# Fitting a nanobody to a lysine-rich patch on a PIN domain

This site on a PIN domain-containing protein posed a mixed chemical problem. Across its helices and loops, phenylalanines, a proline and a methionine offered nonpolar surface, but they lay among charged lysines and glycine backbone, whose polar groups are costly to bury without partners.

Target: MDNRVFLDTNYFIDAIHRKPEKNILEALIGYAAYVSPISVPIYCYLFKIEVPNDNLSIQIEKFRFVDLTREILEKAVSGPTKDLEDNIQLHSAAEAECDYFLTNDEELLKMKFFGKTKIASKLSDNYS

Starting nanobody: EVQLVESGGGLVQAGGSLRLSCVASGIGGNFEYDAWYRQPPGNERDWVATINDFETHSADSVKGRFTVSRDNAKNTLYLQMNSLEPEDTATYYCWDERRGIWGQGTLVTVSS

Predicted structure:
């Protein structure tokens, strides 16, 4: 059984760059980690990362990407929140049938679930 | 094309109950992952309750008072609202995650 975990943009950035002390990549071992393609250009813009970039290529290989289709965009424009980026990521997690959506966004955390995807701030591995 | 139509809203006294319905109409209209949201007057749309094939969840503000359910034979999503409070006054919307569509909304007014 594949435990699928979607990382929002900030969680992705924390994993590969901003928060090495949290050992996020290590905690993802044994999971299939998913991200949206939109997280990469956002990361590069925020941290002034230029391409070509070998380290970025290595980091990208650690994740599965949910294609940003017109269908996902159309759903994201409709809702459920007012934040288009969050909606793209939520619908992407649902499309990939992710078990978890990792975020530190308090408004998303209040929702608890999106479809069958649990919204959480960390992988609470009570039995691993 | 699938459309969602909410009904069952109205004026109710505090402490009262209402049952909202959301009917999916059109070809291929069935519920799978669905939620109720509400928009209080002058405020943002807030999540109320979610249902999928295995479980239901509700916002803390309505937990124990509101119950989401569905009848797949009737293609209908329900929200049973008990112990209503004036703060529950809002337009209630059903949301179909699979299709990314909203219903038109049904207004619930709870008087003190």
């Amino acid at each position: 059984m594949d435990n699928r975990v979607f990382l929002d943009t900030n969680y992705f950035i924390d994993a590969i760059h901003r928060k090495p002390e949290k050992n996020i990549l290590e905690a993802l071992i044994g999971y299939a980690a998913y991200v949206s393609p939109i997280s990469v250009p956002i990361y590069c813009y925020l941290f002034k990362i230029e391409v070509p970039n070998d380290n970025l290529s290595i980091q990208i290989e650690k994740f599965r990407f949910v294609d940003l289709t017109r269908e996902i965009l159309e759903k994201a424009v409709s809702g459920p929140t007012k934040d288009l980026e969050d909606n793209i990521q939520l619908h992407s997690a649902a499309e990939a049938e992710c078990d978890y959506f990792l975020t530190n966004d308090e408004e998303l955390l209040k929702m608890k679930f999106f479809g069958k995807t649990k919204i959480a701030s960390k992988l609470s591995d009570n039995y691993s | 094309e699938v459309q969602l139509v909410e009904s069952g809203g109205g004026l109710v006294q505090a402490g009262g109950s209402l049952r909202l319905s959301c009917v999916a109409s059109g070809i291929g209209g069935n519920f799978e992952y669905d939620a109720w949201y509400r928009q209080p007057p002058g405020n943002e749309r807030d999540w109320v309750a979610t249902i999928n094939d295995f479980e239901t969840h509700s916002a803390d503000s309505v937990k124990g008072r509101f119950t989401v359910s569905r009848d797949n034979a009737k293609n209908t999503l329900y929200l049973q609202m008990n112990s209503l409070e004036p703060e529950d006054t809002a337009t209630y919307y059903c949301w179909d995650e699979r299709r990314g569509i909203w219903g038109q909304g049904t207004l619930v007014t709870v008087s003190s």

All structures and outcomes here were computed, so the comparisons reflect predictions rather than measured affinities. Residues are numbered sequentially along each chain, without an antibody numbering scheme.

## 1. Asparagine 52 to glutamate

Asn52, in the binder's CDR2 loop, only grazed target Gly115 and Lys116. The glutamate variant was a poorer predicted binder than the start. It had no reliable pose, which left the cause unclear, but a nearby lysine was evidently not enough to favor an acid.

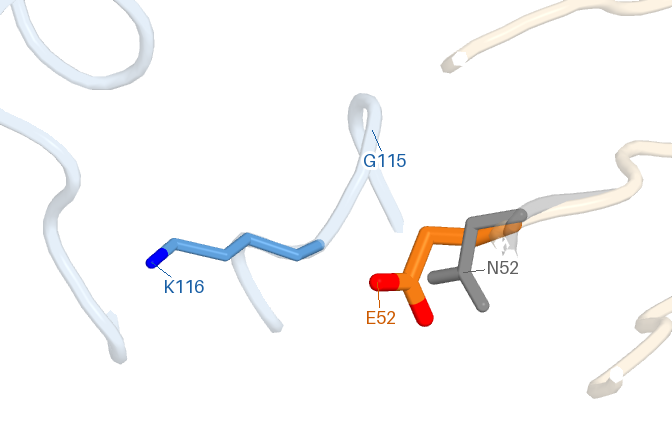
Asparagine 52 (gray) to glutamate (orange), with target Gly115 and Lys116 in blue. The close-ups each come from a single predicted structure, whose polar contacts are dashed; only those that persist from model to model count as bonds in the text.

## 2. Tyrosine 33 to arginine

Tyr33 in CDR1 rested against target Gly115. Arginine made a far poorer predicted binder that could not be placed with confidence. Its positive charge may have been unwelcome near target Lys116.

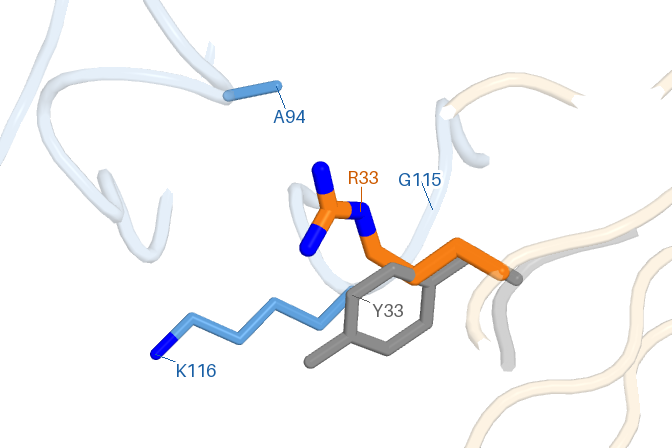
Tyrosine 33 to arginine, with target Ala94, Gly115 and Lys116.

## 3. Glutamate 97 to phenylalanine

The binder's Glu97, in CDR3, lay against target Phe114 and hydrogen-bonded to the Gly115 backbone. Phenylalanine left predicted binding about the same and was not kept. The ring touched both residues without the hydrogen bond, suggesting an even trade.

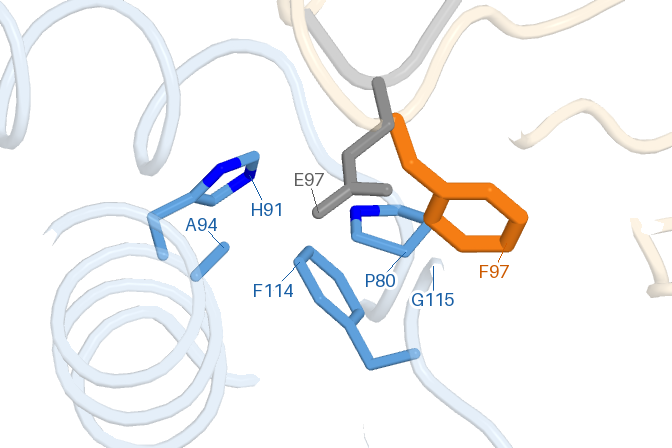
Glutamate 97 to phenylalanine, with target Ala94, Phe114 and Gly115.

## 4. Glutamate 55 to tyrosine

Glu55 in CDR2 just brushed target Phe113. With tyrosine, the nanobody was a much poorer predicted binder. No dependable pose emerged, and so light an original contact did not explain the loss.

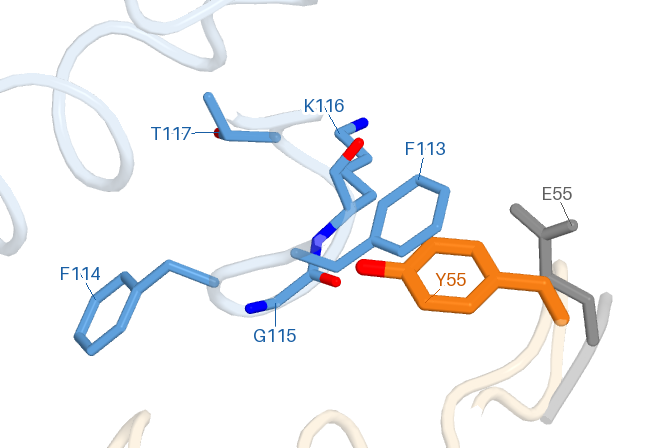
Glutamate 55 to tyrosine, overlaid on the earlier design's pose, with target Phe113 through Thr117.

## 5. Histidine 57 to proline

His57 in CDR2 leaned on target Phe113. Proline gave a better predicted binder, which replaced the start as the best design so far. Pro57 kept that contact, while binder Asn52 settled against target Lys116 and the binder's Ser58 backbone hydrogen-bonded to target Lys112. Proline restricts backbone rotation and may have held its neighbors in a useful shape.

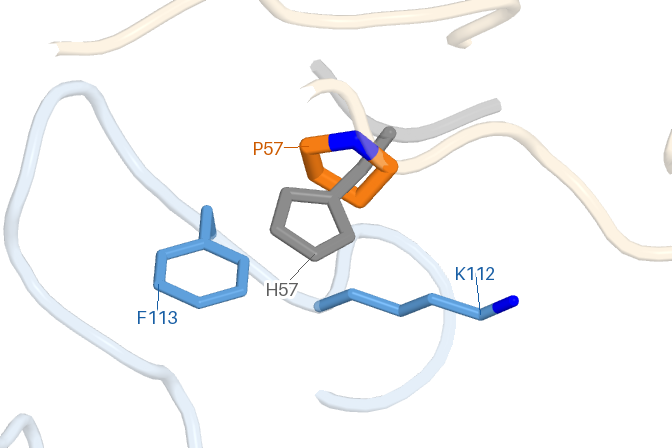
Histidine 57 to proline, with target Lys112 and Phe113.

## 6. Serine 58 to tyrosine

Ser58 in CDR2 bonded to target Lys112 through its backbone. The tyrosine variant was comparable to the best design so far, and serine stayed. The hydrogen bond survived, presumably because it needed no particular side chain.

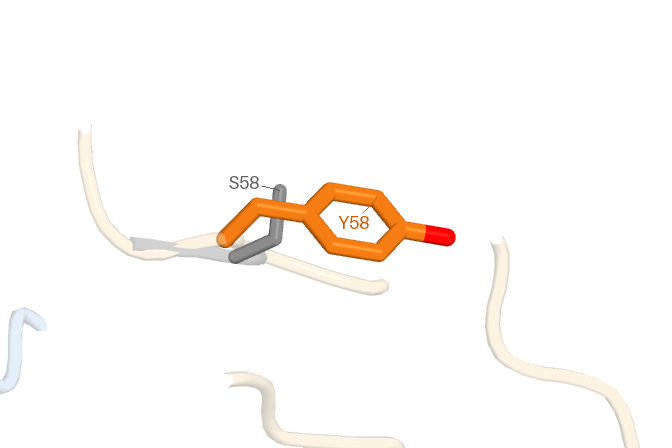
Serine 58 to tyrosine, with no target residue close enough to draw.

## 7. Proline 57 to isoleucine

The binder's Pro57 sat against target Phe113. Isoleucine produced a poorer predicted binder and was dropped. It touched both Lys112 and Phe113, but binder Trp47 and Ser58 lost their contacts with target Lys112, and binder Asn52 left Lys116. Proline's value therefore seemed to lie in shaping the backbone.

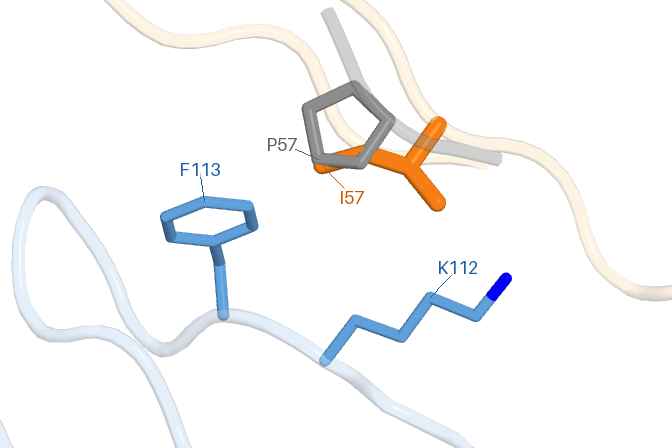
Proline 57 to isoleucine, with target Lys112 and Phe113.

## 8. Arginine 98 to threonine

The backbone of Arg98 in CDR3 hydrogen-bonded to target Lys75. Predicted binding hardly moved with threonine, so arginine remained. Thr98 made the same bond, suggesting that the main chain did the work.

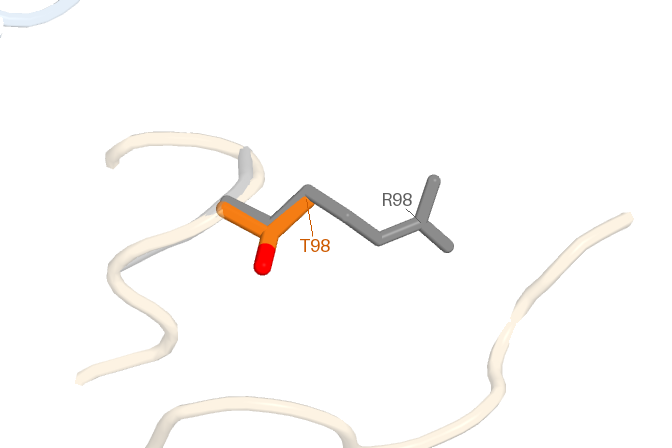
Arginine 98 to threonine, with no target residue near enough to show.

## 9. Glutamate 97 to glutamine

Binder Glu97 still touched target Phe114 and bonded to the Gly115 backbone. The glutamine variant was a better predicted binder and was carried forward. Its contacts were unchanged. Glutamine probably avoided the cost of burying a charge while preserving the hydrogen bond, whereas phenylalanine had removed charge and bond together.

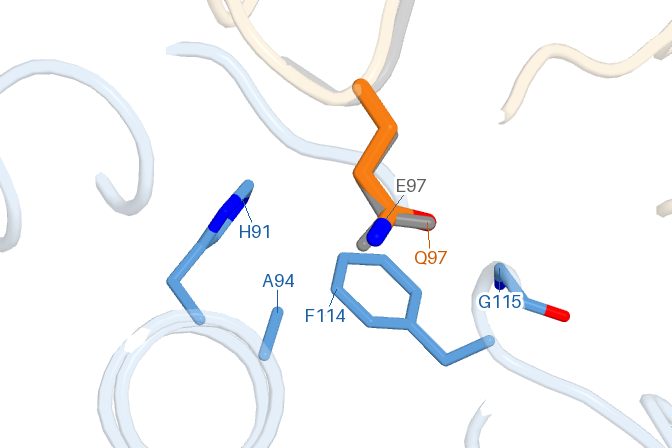
Glutamate 97 to glutamine, with target His91, Ala94, Phe114 and Gly115.

## 10. Tyrosine 33 to tryptophan and tryptophan 95 to leucine

Binder Tyr33 now contacted target Gly115 and Lys116, while Trp95 in CDR3 covered target Ser78, Gly79, Pro80 and His91. Together the mutations made a far poorer predicted binder, and neither was kept.

Trp33 found no lasting contact, and Leu95 scarcely reached target Pro80. Binder Asn52 also left target Lys116, and binder Gly100 lost its backbone bond to Ser78. Removing the broad ring at 95 was a plausible cause, though neither mutation was tested alone.

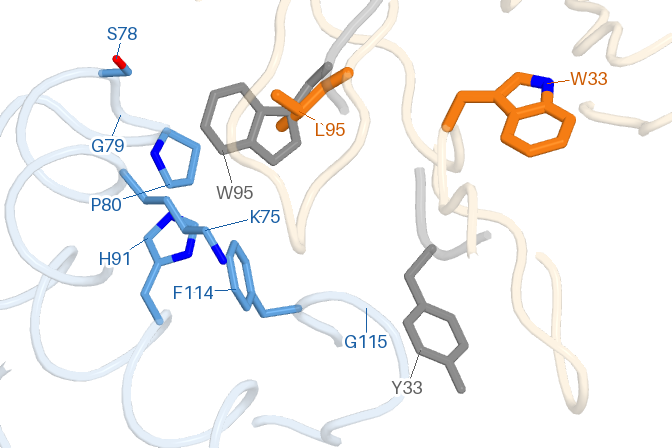
Tryptophan 95 to leucine and tyrosine 33 to tryptophan, with target Ser78, Gly79, Pro80, His91 and Gly115.

## 11. Tyrosine 33 to asparagine and glycine 100 to alanine

Binder Tyr33 lay on target Gly115 and Lys116, and the backbone of Gly100 in CDR3 bonded to target Ser78. This pair yielded a better predicted binder and became the best design so far.

Asn33 touched only Gly115, Ala100 exchanged the hydrogen bond for packing against target Lys75, and binder Phe54 reached target Lys116. The smaller residue at 33 may have let CDR2 approach, or the new methyl group may have suited lysine's hydrocarbon stem. Their contributions could not be separated.

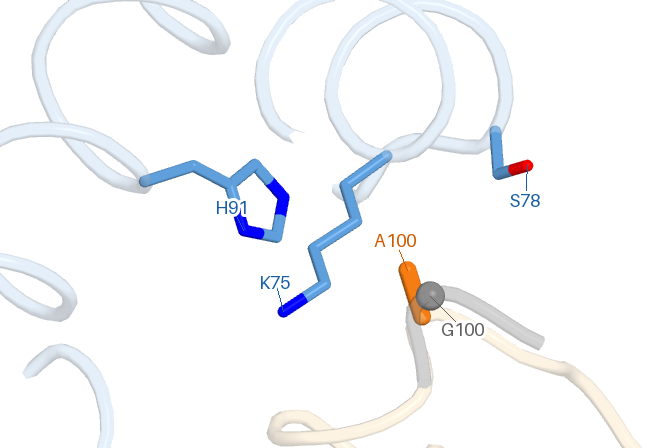
Glycine 100 to alanine, with target Lys75, Ser78 and His91.

## 12. Serine 58 to glutamate and arginine 98 to aspartate

Binder Ser58 and Arg98 used their backbones to bond to target Lys112 and Lys75, respectively. The doubly acidic variant was about as good a predicted binder as before and was not adopted. Both bonds persisted, and binder Asn33 and Asp53 gained contact with target Lys116. The new acids perhaps lay too far from the lysines to pair with them.

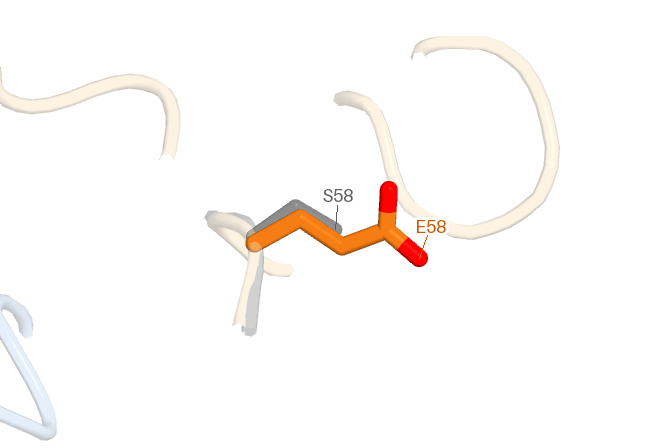
Serine 58 to glutamate, with no target residue within drawing distance.

## 13. Serine 58 to glutamate

Binder Ser58, backbone-bonded to target Lys112, was next mutated alone. Predicted binding was essentially unchanged, and serine was retained. Glutamate preserved the bond as tyrosine had, again implying a minor role for this side chain.

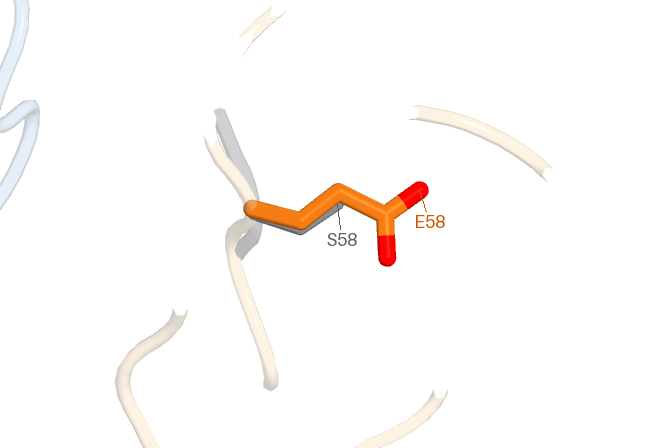
Serine 58 to glutamate, with no target residue close enough to appear.

## 14. Phenylalanine 31 to leucine

Phe31 in CDR1 had no consistent contact with the target. Leucine made neither a better nor a poorer predicted binder and was set aside. It found no regular partner either, which probably explained the indifference.

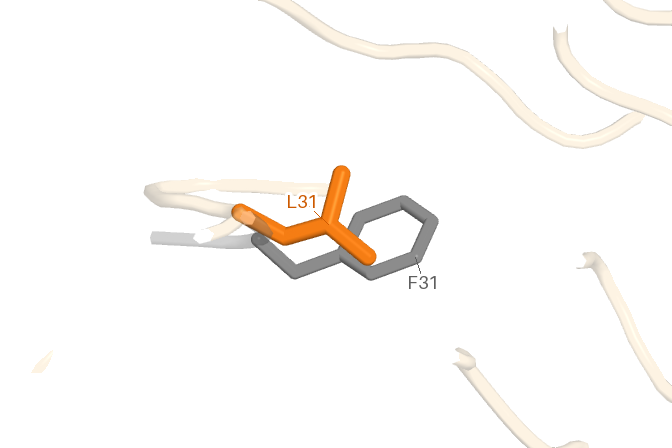
Phenylalanine 31 to leucine, with no target residue near enough to draw.

## 15. Glutamine 97 to tryptophan

Binder Gln97 touched target Phe114 and hydrogen-bonded to the Gly115 backbone. A better predicted binder resulted from tryptophan, which was kept.

Trp97 gave up the bond but spread across target Ala94, Phe114, Gly115 and Lys116. Binder Asn52 and Phe54 gained contact with target Phe113, while binder Asn33 and Asn52 stopped packing against Gly115 and binder Trp47 left Lys112. The indole probably covered enough surface to outweigh the lost bond, where the smaller phenylalanine had only matched glutamate.

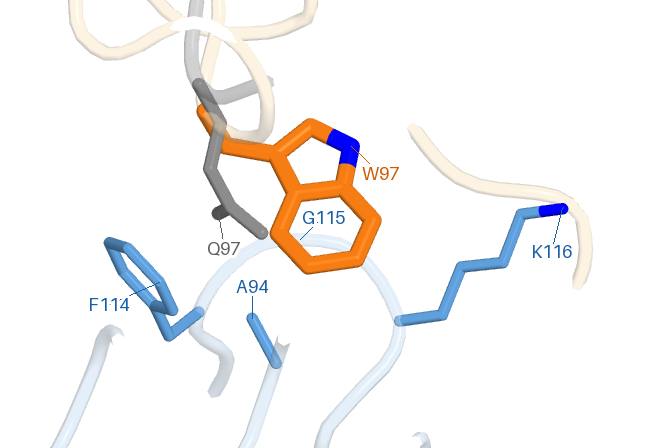
Glutamine 97 to tryptophan, with target Ala94, Phe114, Gly115 and Lys116.

## 16. Proline 57 to arginine

Binder Pro57 by now rested on target Lys112. The arginine variant was a far poorer predicted binder, so proline stayed. Arg57 kept that contact and bonded to the target's Lys110 backbone, and binder Ala100 gained a backbone bond to target Ser78, but binder Phe54 lost Phe113. As with isoleucine, releasing proline's constraint may have outweighed the new contacts, perhaps compounded here by positive charge among lysines.

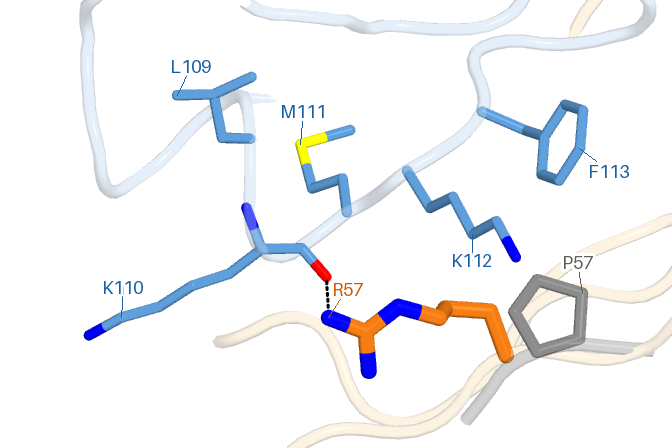
Proline 57 to arginine, with target Leu109 through Phe113.

## The final design and what the target favored

The best design overall came from variant 15 and was a far better predicted binder than the start, with a confidently modelled interface. Its net mutations were tyrosine 33 to asparagine, histidine 57 to proline, glutamate 97 to tryptophan and glycine 100 to alanine.

Final nanobody: EVQLVESGGGLVQAGGSLRLSCVASGIGGNFENDAWYRQPPGNERDWVATINDFETPSADSVKGRFTVSRDNAKNTLYLQMNSLEPEDTATYYCWDWRRAIWGQGTLVTVSS

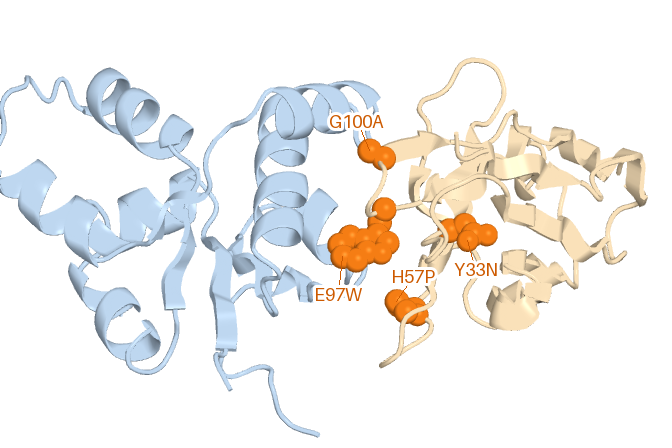
The final complex, with the target pale blue, the binder pale orange and side chains that differ from the start as orange spheres.

The predictions favored broad aromatic side chains over two target loops. Binder Tyr37, Trp95 and Trp102 gathered around target Pro80, while binder Trp97 covered Phe114 through Lys116. At binder position 97, a neutral amide was preferred to an acid, and tryptophan to the amide. In CDR2, proline was favored at 57, against target Lys112, while binder Asn52, Phe54 and Glu55 met Phe113 and Asn52 bonded to the target's Gly115 backbone. The small binder residues Asn33 and Ala100 were supported only as a pair.

Elsewhere, framework Glu44 touched target Lys82, and framework Trp47 lay on target Lys110 and Met111. Binder Arg98 kept its backbone bond to target Lys75 and formed a salt bridge with the target's own Glu97, although earlier mutations at 98, like those at 31 and 58, had made little difference.

The predictions argued against arginine at binder position 33, glutamate at 52, tyrosine at 55, isoleucine or arginine in place of Pro57, and leucine at 95 combined with tryptophan at 33. Despite the many lysines, added acids brought no predicted gain, and close packing with a constrained CDR2 appeared to serve better.